The target was dynein light chain from Ascidiacea: NQVKAEIKKKQVSGKLEKGILNIAKHAAKHCKTDKEKAEYIKGELDEEFGGPWNVIVGKKFGGVITHIPDHFIYFNIKAVFHLIYSTRNMKGVV

The starting antibody Fv, with its heavy (HC) and light (LC) chains each numbered sequentially, was: VH: EVQLVESGGGLVQPGGSLRLSCAASGFTLSSKQMHWVRQATGKGLEWVSGIIGSDVKLYPDSVKGRFTISRENAKNSLYLQMNSLRAGDTAVYYCARMKLYVYRSDRGKDVWGQGTTVTVSS VL: DIQMTQSPSTLSASVGDRVTITCRASQSIDDELAWYQQKPGKAPKLLIYKADKLLSGVPSRFSGSGSGTEFTLTISSLQPDDFATYYCKQYYDFITFGQGTKVEIK

A model of the two together, with the target as the first chain:
Amino acid sequence: NQVKAEIKKKQVSGKLEKGILNIAKHAAKHCKTDKEKAEYIKGELDEEFGGPWNVIVGKKFGGVITHIPDHFIYFNIKAVFHLIYSTRNMKGVV
Amino acid sequence: EVQLVESGGGLVQPGGSLRLSCAASGFTLSSKQMHWVRQATGKGLEWVSGIIGSDVKLYPDSVKGRFTISRENAKNSLYLQMNSLRAGDTAVYYCARMKLYVYRSDRGKDVWGQGTTVTVSS
Amino acid sequence: DIQMTQSPSTLSASVGDRVTITCRASQSIDDELAWYQQKPGKAPKLLIYKADKLLSGVPSRFSGSGSGTEFTLTISSLQPDDFATYYCKQYYDFITFGQGTKVEIK
């Protein structure tokens, strides 16, 4: 039973998009609650790509958000929807 | 220096309990994915528990229900509570910082302790 | 449960030999495969992650390849320091190690 993400809308590409989707699939495999999934995803994204990220995970919700360029994706894995975006780029010193 | 030090191993009878500790220094343990991995003498490595995110605890079927992973942020320490111990649980137990997902080069560094020995015998 | 099967279990080789160790997963794990080296009495040491990415400080004679279900670790020219036991680890779904491959001096 393959875990697949179905993208509904996005403004993101490349390694960042692939990273977000892979991290979300790991959350789906290991976490039980939507809050646990959101916490795991945000923690990994902030660490791997720099933050801050905002992550909303749930079966039914409405949302309107503002995001910086190339930092937005909305997708579901099975019946669980993920709204992931960033409103600022706080890239740290390398 | 980044370091993990395990303690709490020893000899215990079948059916008994034992609590392992792992003290972290050089990094904040609460923000990392932490794991216990064991190795019986002359055998391979076996993952036995992990803790990820804020408090998501993971176990393979072989120890589920008998082992409990936890951490104490104030002491920067990780624990493994082992109950209903069996002879097959005899091993060196390693505490490790490992990630379930690695994206960037050089971000996948592991930290392992030197291990603590658990012997389950009559 | 994803099972990892390594071959061979033991490999005898001489300094300078090209050594290849294989690891097979019971289902696709994409590229989420790591290789570890372990010497007696020591904790495992990570060599390769994401199937083919060398960790900083690991000698370039080590390389990894593969995706899906079949993976290889290659040592292009075996050195005395390379006699050890090697493990693959999948981290696609929980964590599972292979049973290990012991590389011995011939």

All structures and binding outcomes here are computational predictions, and none was measured.

## Variant 1: CDR-H3 and CDR-L1

HC Tyr103→His with LC Glu32→Val was predicted to weaken binding greatly. In the starting design, HC Tyr103 lay against target Lys15 and Phe49, while LC Glu32 rested on target His26 and hydrogen-bonded to it. Histidine offers a smaller ring, and valine's side chain cannot hydrogen-bond. Either could have mattered, but the variant could not be placed reliably on the target.

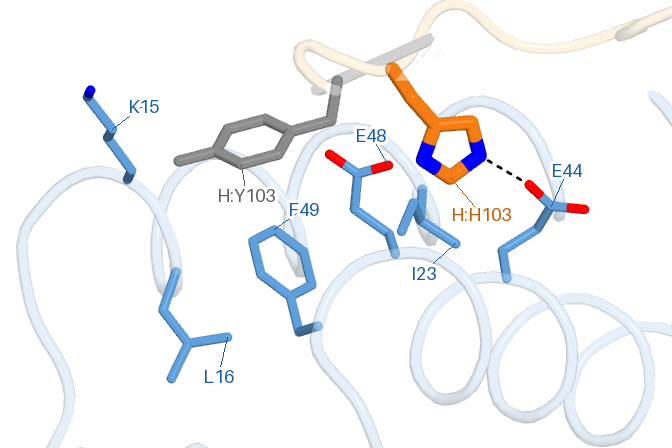
HC Tyr103→His near target Lys15, Glu48 and Phe49, with the old side chain in gray, the new one in orange and target residues in blue. The close-ups each come from a single predicted structure, whose polar contacts are dashed; the text follows the consensus of the predictions, so the two can differ.

## Variant 2: CDR-H1 and CDR-L3

HC Gln33→Asn with LC Phe94→Gln came out far behind in the prediction. HC Gln33 had hydrogen-bonded to target Glu44, and LC Phe94 had held target His30 through packing and a backbone hydrogen bond. No trustworthy complex emerged, so the shorter reach of asparagine and the missing aromatic ring remained only possible causes.

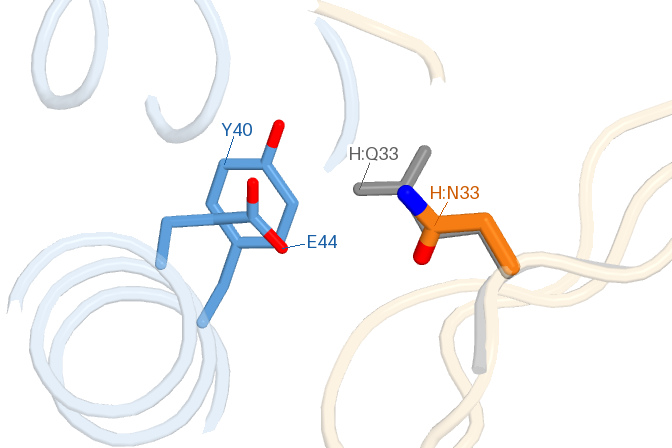
HC Gln33→Asn, overlaid on the baseline pose, with target Tyr40 and Glu44.

## Variant 3: CDR-H2 and CDR-H3

HC Ser54→Tyr with HC Tyr103→Phe was computed to be unfavorable. HC Tyr54 exchanged serine's hydrogen bond to target Glu39 for one to Asp46 and lay against Lys42 and Gly43. HC Phe103 kept target Phe49 but left Lys15 for Gly19, Ile23 and Glu48.

Elsewhere, HC Lys32 lost its salt bridge to target Glu47, packing on target Asn22 and His30 was reduced, and HC Lys64 approached the like-charged target Lys32. These costs may have outweighed the new contacts.

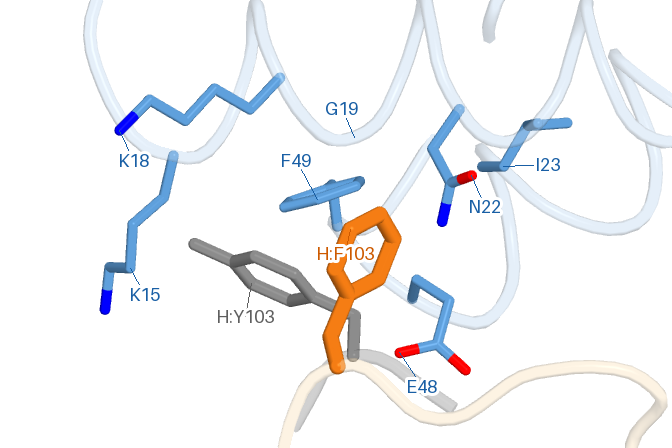
HC Tyr103→Phe among target Lys15, Gly19, Ile23, Glu48 and Phe49.

## Variant 4: CDR-H3

HC Tyr103→Arg alone gave a large predicted loss. Where tyrosine had leaned on target Lys15 and Phe49, arginine left the whole binding arrangement uncertain. This isolated HC position 103 as sensitive, plausibly because a flexible cation is a poor substitute for a ring beside a lysine and a phenylalanine.

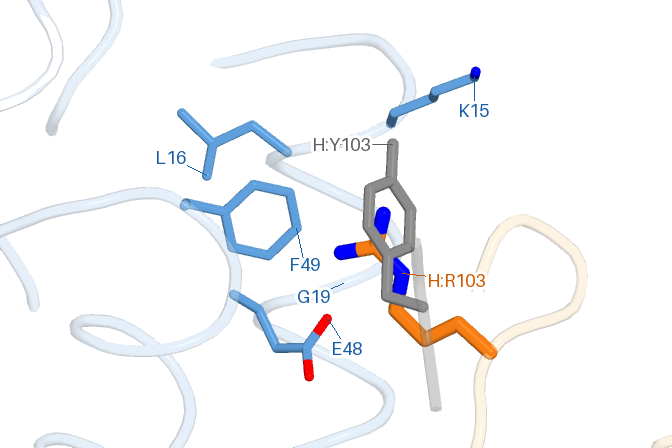
HC Tyr103→Arg beside target Lys15, Glu48 and Phe49.

## Variant 5: CDR-H3 and CDR-L3

HC Tyr103→Asp with LC Phe94→Asn was predicted to diminish binding sharply. Small polar groups replaced the rings that had covered target Lys15 and Phe49 at one site and His30 at the other. Lost packing was a reasonable explanation, although the model was too uncertain to show new contacts.

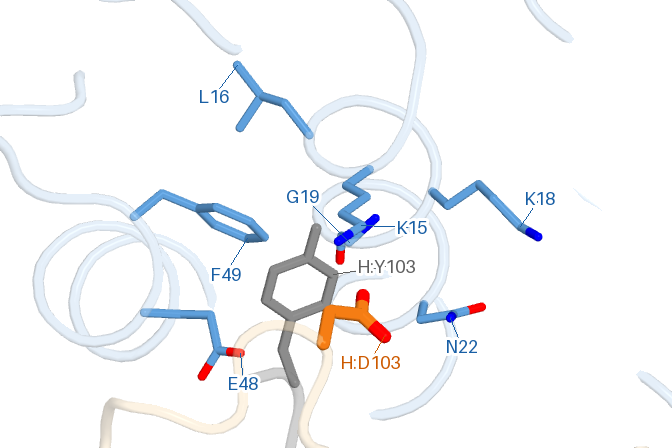
HC Tyr103→Asp with target Lys15, Lys18, Glu48 and Phe49.

## Variant 6: CDR-H3 and CDR-L1

HC Arg104→His with LC Glu32→Leu fell behind the baseline in the prediction. HC His104 packed against target Glu48 and still bonded to its backbone, but the hydrogen bond from the binder's own backbone disappeared. LC Leu32, lacking a polar tip, only grazed target His26, and LC Phe94 lost its backbone bond to target His30. New packing of HC Arg107 on target Glu47 apparently did not compensate.

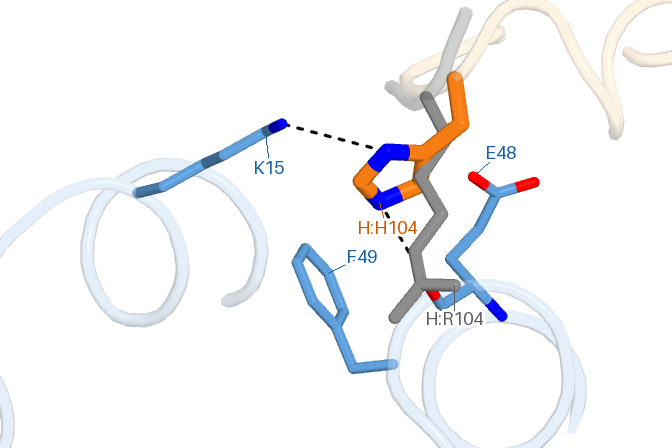
HC Arg104→His near target Lys15, Glu48 and Phe49.

## Variant 7: CDR-L3

LC Tyr92→Asp was predicted to strengthen binding and became the new baseline. Tyrosine had rested against target Lys29 and made a backbone hydrogen bond to it. Aspartate kept that bond and added salt bridges to target Lys25 and Lys29. These lysines lie about a helical turn apart, forming a positive patch that probably suited a carboxylate better than a ring.

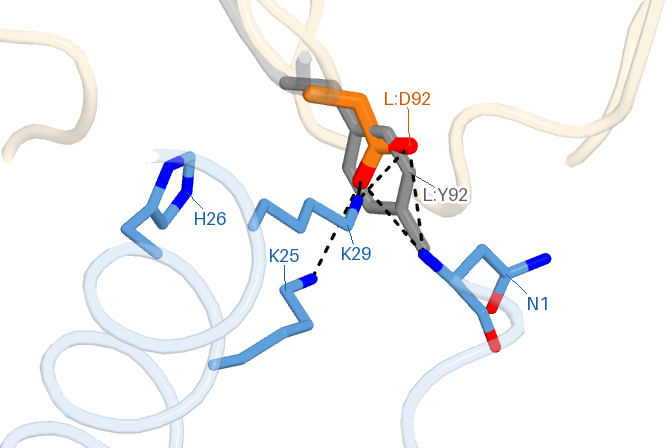
LC Tyr92→Asp with target Lys25, His26 and Lys29.

## Variant 8: CDR-H3 and CDR-L3

On that baseline, HC Arg104→Glu with LC Asp93→Gly was a predicted loss. HC Arg104 had by then only brushed target Glu48, and glutamate found a salt bridge to target Lys18. LC Gly93 stayed marginally in touch with target His30 but left Lys29. Meanwhile HC Ile52 and HC Leu58 came off target His30, and LC Glu32 lost a hydrogen bond to target Asn22, suggesting that the wider fit had suffered.

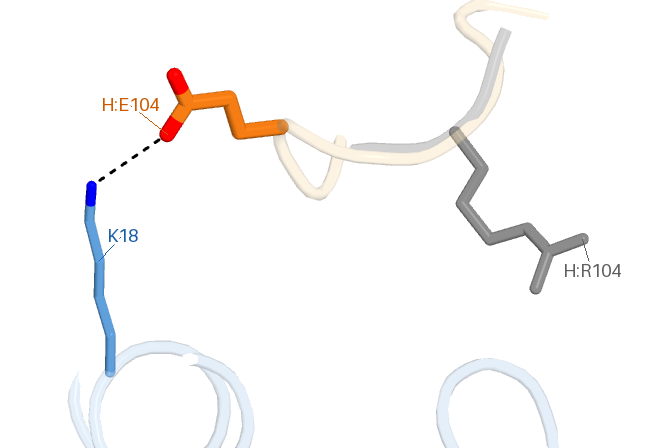
HC Arg104→Glu beside target Lys18, with the old binder overlaid on the new pose.

## Variant 9: CDR-H2 and CDR-H3

HC Gly53→Ala with HC Tyr103→Ser was computed to be unfavorable. In this baseline, HC Tyr103 lay along target Lys18, Gly19 and Asn22, hydrogen-bonding to Asn22 and, through its backbone, to Glu48. Serine touched only target Phe49 and was probably too small for the site. HC Ala53, like glycine, made little contact, while neighboring HC Ser54 traded its hydrogen bond to target Glu39 for packing.

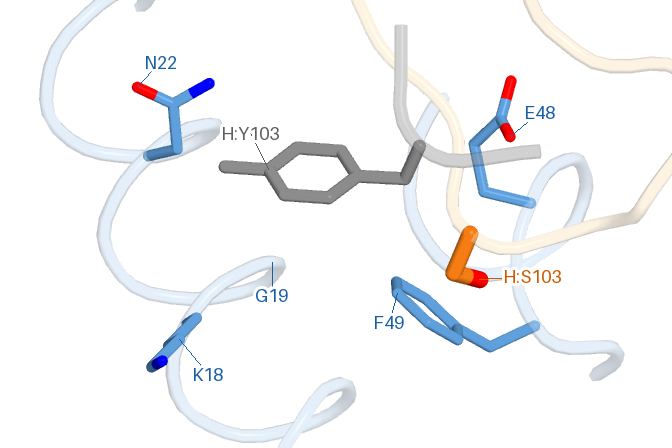
HC Tyr103→Ser among target Lys18, Gly19, Asn22, Glu48 and Phe49.

## Variant 10: CDR-H2 and CDR-L1

Pairing HC Gly53→Tyr with LC Glu32→Gln was predicted to weaken binding. HC Tyr53 reached much further than glycine, covering target Tyr40, Gly43 and Glu44 and hydrogen-bonding to Glu47. However, LC Gln32 kept neither glutamate's hydrogen bonds to target Asn22 and His26 nor its salt bridge to Lys25. Removing that charge may have cost more than the ring supplied, though the mutations were not separated.

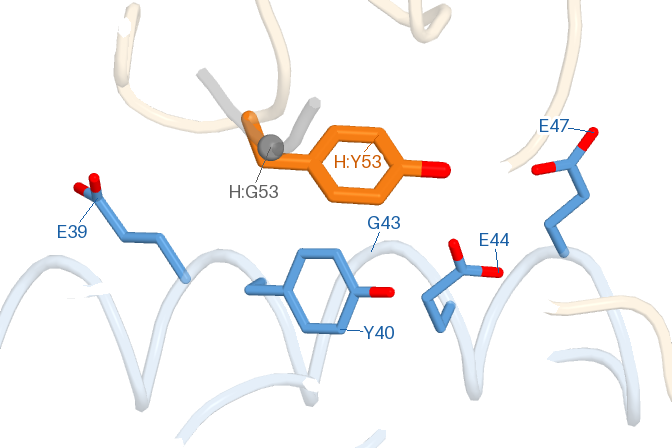
HC Gly53→Tyr with target Tyr40, Gly43, Glu44 and Glu47.

## Variant 11: CDR-L1

LC Asp30→Glu left predicted binding essentially unchanged and was not kept. Aspartate had made no consistent contact, whereas the longer glutamate formed a salt bridge with target Lys25. That lysine already paired with LC Glu32 and LC Asp92, so another acid perhaps had little to add.

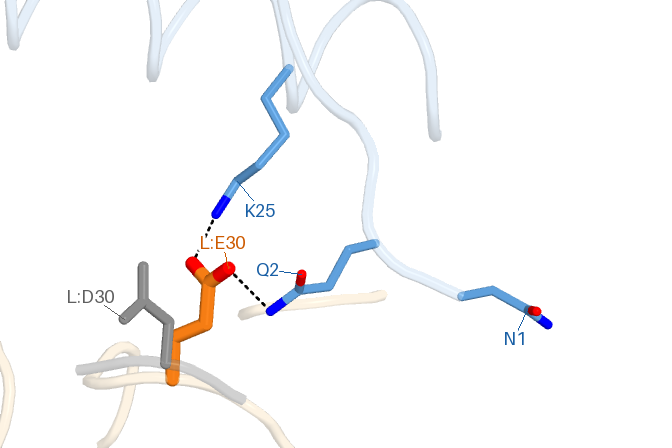
LC Asp30→Glu near target Asn1, Gln2 and Lys25.

## Variant 12: CDR-H2 and CDR-H3

HC Gly53→Ala with HC Arg107→Lys came out behind in the prediction. HC Ala53 settled against target Gly43 and Glu44, and HC Lys107 rested on target Glu48 in place of arginine's hydrogen bond to the Glu47 backbone. HC Lys99 also lost its salt bridge to target Glu47, and HC Ser54 its hydrogen bond to target Glu39. The added packing seemed a poor return for those polar contacts.

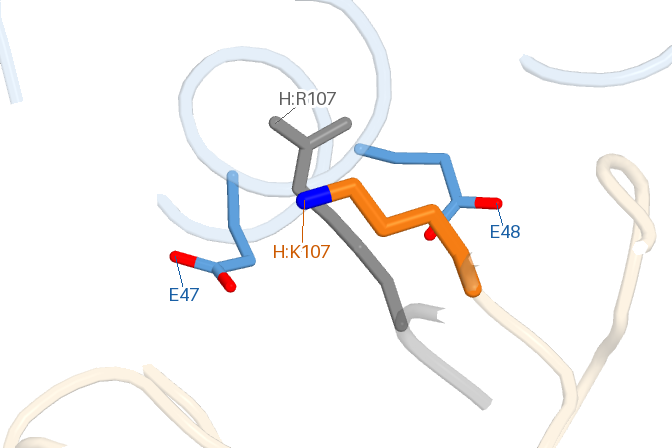
HC Arg107→Lys beside target Glu47 and Glu48.

## Variant 13: CDR-H2 and CDR-H3

HC Ile52→Ala with HC Tyr101→Phe produced a predicted gain, and both mutations joined the baseline. HC Ala52 kept target Tyr40 but released His30. HC Phe101 gave up tyrosine's hydrogen bond to target Glu44 and extended its packing from Ile23 and Glu44 to His26 and Tyr40 as well.

HC Val56 also reached target Tyr40 and HC Ser31 bonded to target Glu47, although HC Ser54 and HC Lys99 lost the same polar contacts as in variant 12. Trimming both side chains may have let the loops sit closer against the helices, but neither mutation could be credited alone.

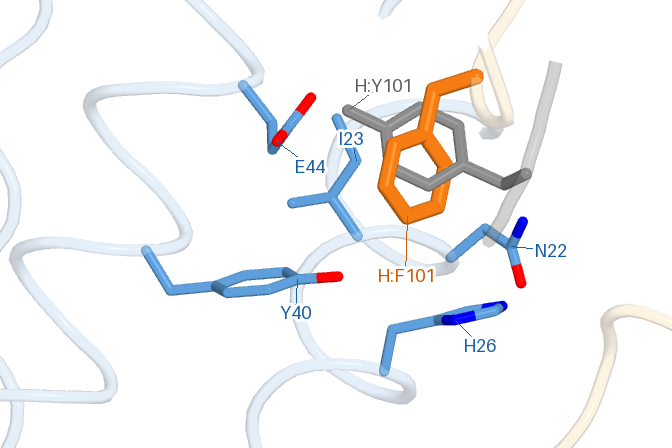
HC Tyr101→Phe among target Ile23, His26, Tyr40 and Glu44.

## Variant 14: CDR-H3

HC Tyr103→Met was predicted to diminish binding relative to the updated baseline. Methionine preserved packing on target Glu48 and Phe49, but lost Lys18 and Gly19 along with the hydrogen bonds to Asn22 and Glu48. LC Glu32 also let go of target Asn22. A hydrophobic chain alone seemed insufficient for this partly polar site.

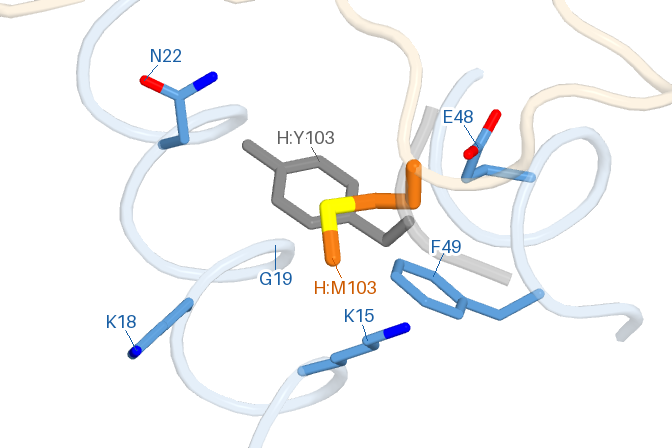
HC Tyr103→Met with target Lys18, Gly19, Asn22, Glu48 and Phe49.

## Variant 15: CDR-H1 and CDR-L3

HC Ser31→Lys with LC Phe94→Gln was computed to be roughly neutral, and the baseline stood. HC Lys31 only skimmed target Glu47, where serine had hydrogen-bonded, and LC Gln94 lost phenylalanine's packing and backbone bond to target His30. HC Ser54 gained target Tyr40 as HC Val56 left target Cys31. The contacts did not explain why these losses were tolerated.

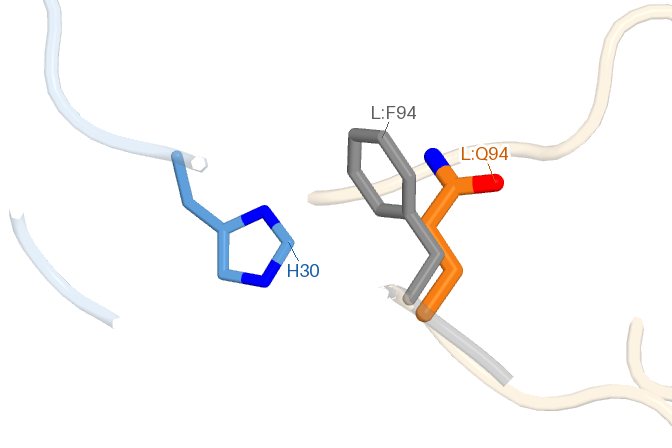
LC Phe94→Gln beside target His30.

## Variant 16: CDR-H3 and CDR-L3

HC Tyr103→Asn with LC Asp93→Glu gave a predicted loss. LC Glu93 lay against target Lys29 just as aspartate had. HC Asn103 made no lasting contact, abandoning tyrosine's network across target Lys18, Gly19, Asn22, Glu48 and Phe49, which made the short amide the likelier cause.

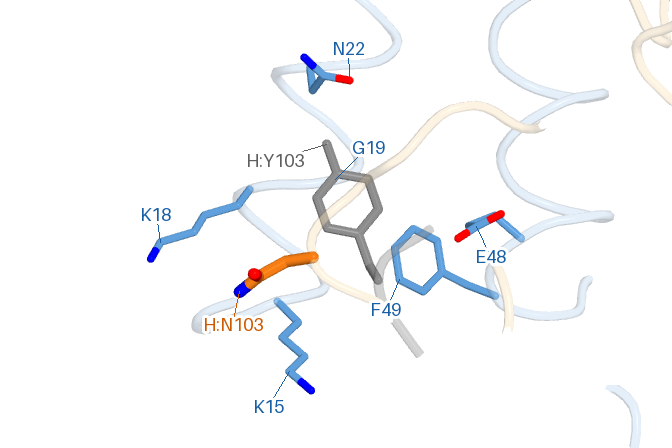
HC Tyr103→Asn near target Lys18, Asn22, Glu48 and Phe49.

## Variant 17: CDR-H1 and CDR-H2

HC Gln33→His with HC Leu58→Arg was computed to be strongly unfavorable. HC Gln33 had hydrogen-bonded to target Glu44, and HC Leu58 had sat against target His30. The variant yielded no dependable structure. Histidine may have missed glutamine's bonding geometry, or the long, charged arginine may have fitted leucine's site poorly.

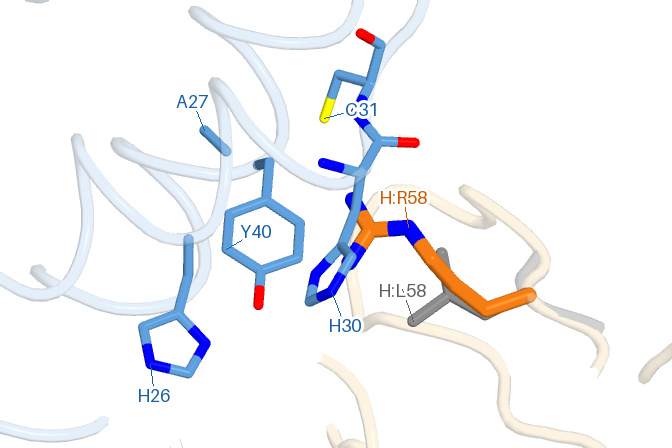
HC Leu58→Arg, overlaid on the baseline pose, with target His26, His30, Cys31 and Tyr40.

## The final design

Variant 13 was the best overall and came out far ahead of the start in the prediction. It carried LC Tyr92→Asp, HC Ile52→Ala and HC Tyr101→Phe, and its interface was modelled with confidence.

Its sequence was: VH: EVQLVESGGGLVQPGGSLRLSCAASGFTLSSKQMHWVRQATGKGLEWVSGIAGSDVKLYPDSVKGRFTISRENAKNSLYLQMNSLRAGDTAVYYCARMKLFVYRSDRGKDVWGQGTTVTVSS VL: DIQMTQSPSTLSASVGDRVTITCRASQSIDDELAWYQQKPGKAPKLLIYKADKLLSGVPSRFSGSGSGTEFTLTISSLQPDDFATYYCKQYDDFITFGQGTKVEIK

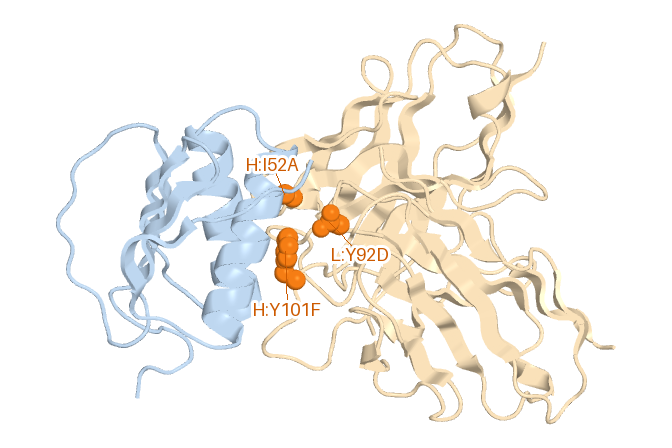
The final complex, with the target in pale blue, the binder in pale orange and side chains that differ from the start as orange spheres.

## What the predictions favored

The predictions favored a binder that matched the opposite charges of two target helices. On the basic side, they preferred aspartate at LC 92, facing target Lys29, and retained LC Glu32, bonded to target Asn22 and His26. On the acidic side, HC Lys99 paired with target Glu48, while HC Gln33 and HC Ser31 hydrogen-bonded to target Glu44 and Glu47, respectively.

Between the helices, they favored aromatic rings. HC Tyr103 combined packing from target Lys18 across to Phe49 with a hydrogen bond to Asn22, and every variant replacing it fell behind. Phenylalanine at HC 101, together with a small alanine at HC 52, suited the surface around target Ile23, His26 and Tyr40. HC Val56, HC Leu58 and LC Phe94 supplied nonpolar contacts around target His30 and Cys31, although LC Phe94 was replaceable in one pairing.

The predictions argued chiefly against changing HC Tyr103. They also discouraged replacing HC Gln33, HC Arg104 or LC Glu32, or enlarging HC Gly53, though that evidence came only from paired mutations. New contacts alone did not ensure a predicted gain, particularly when they duplicated an existing salt bridge or displaced contacts elsewhere.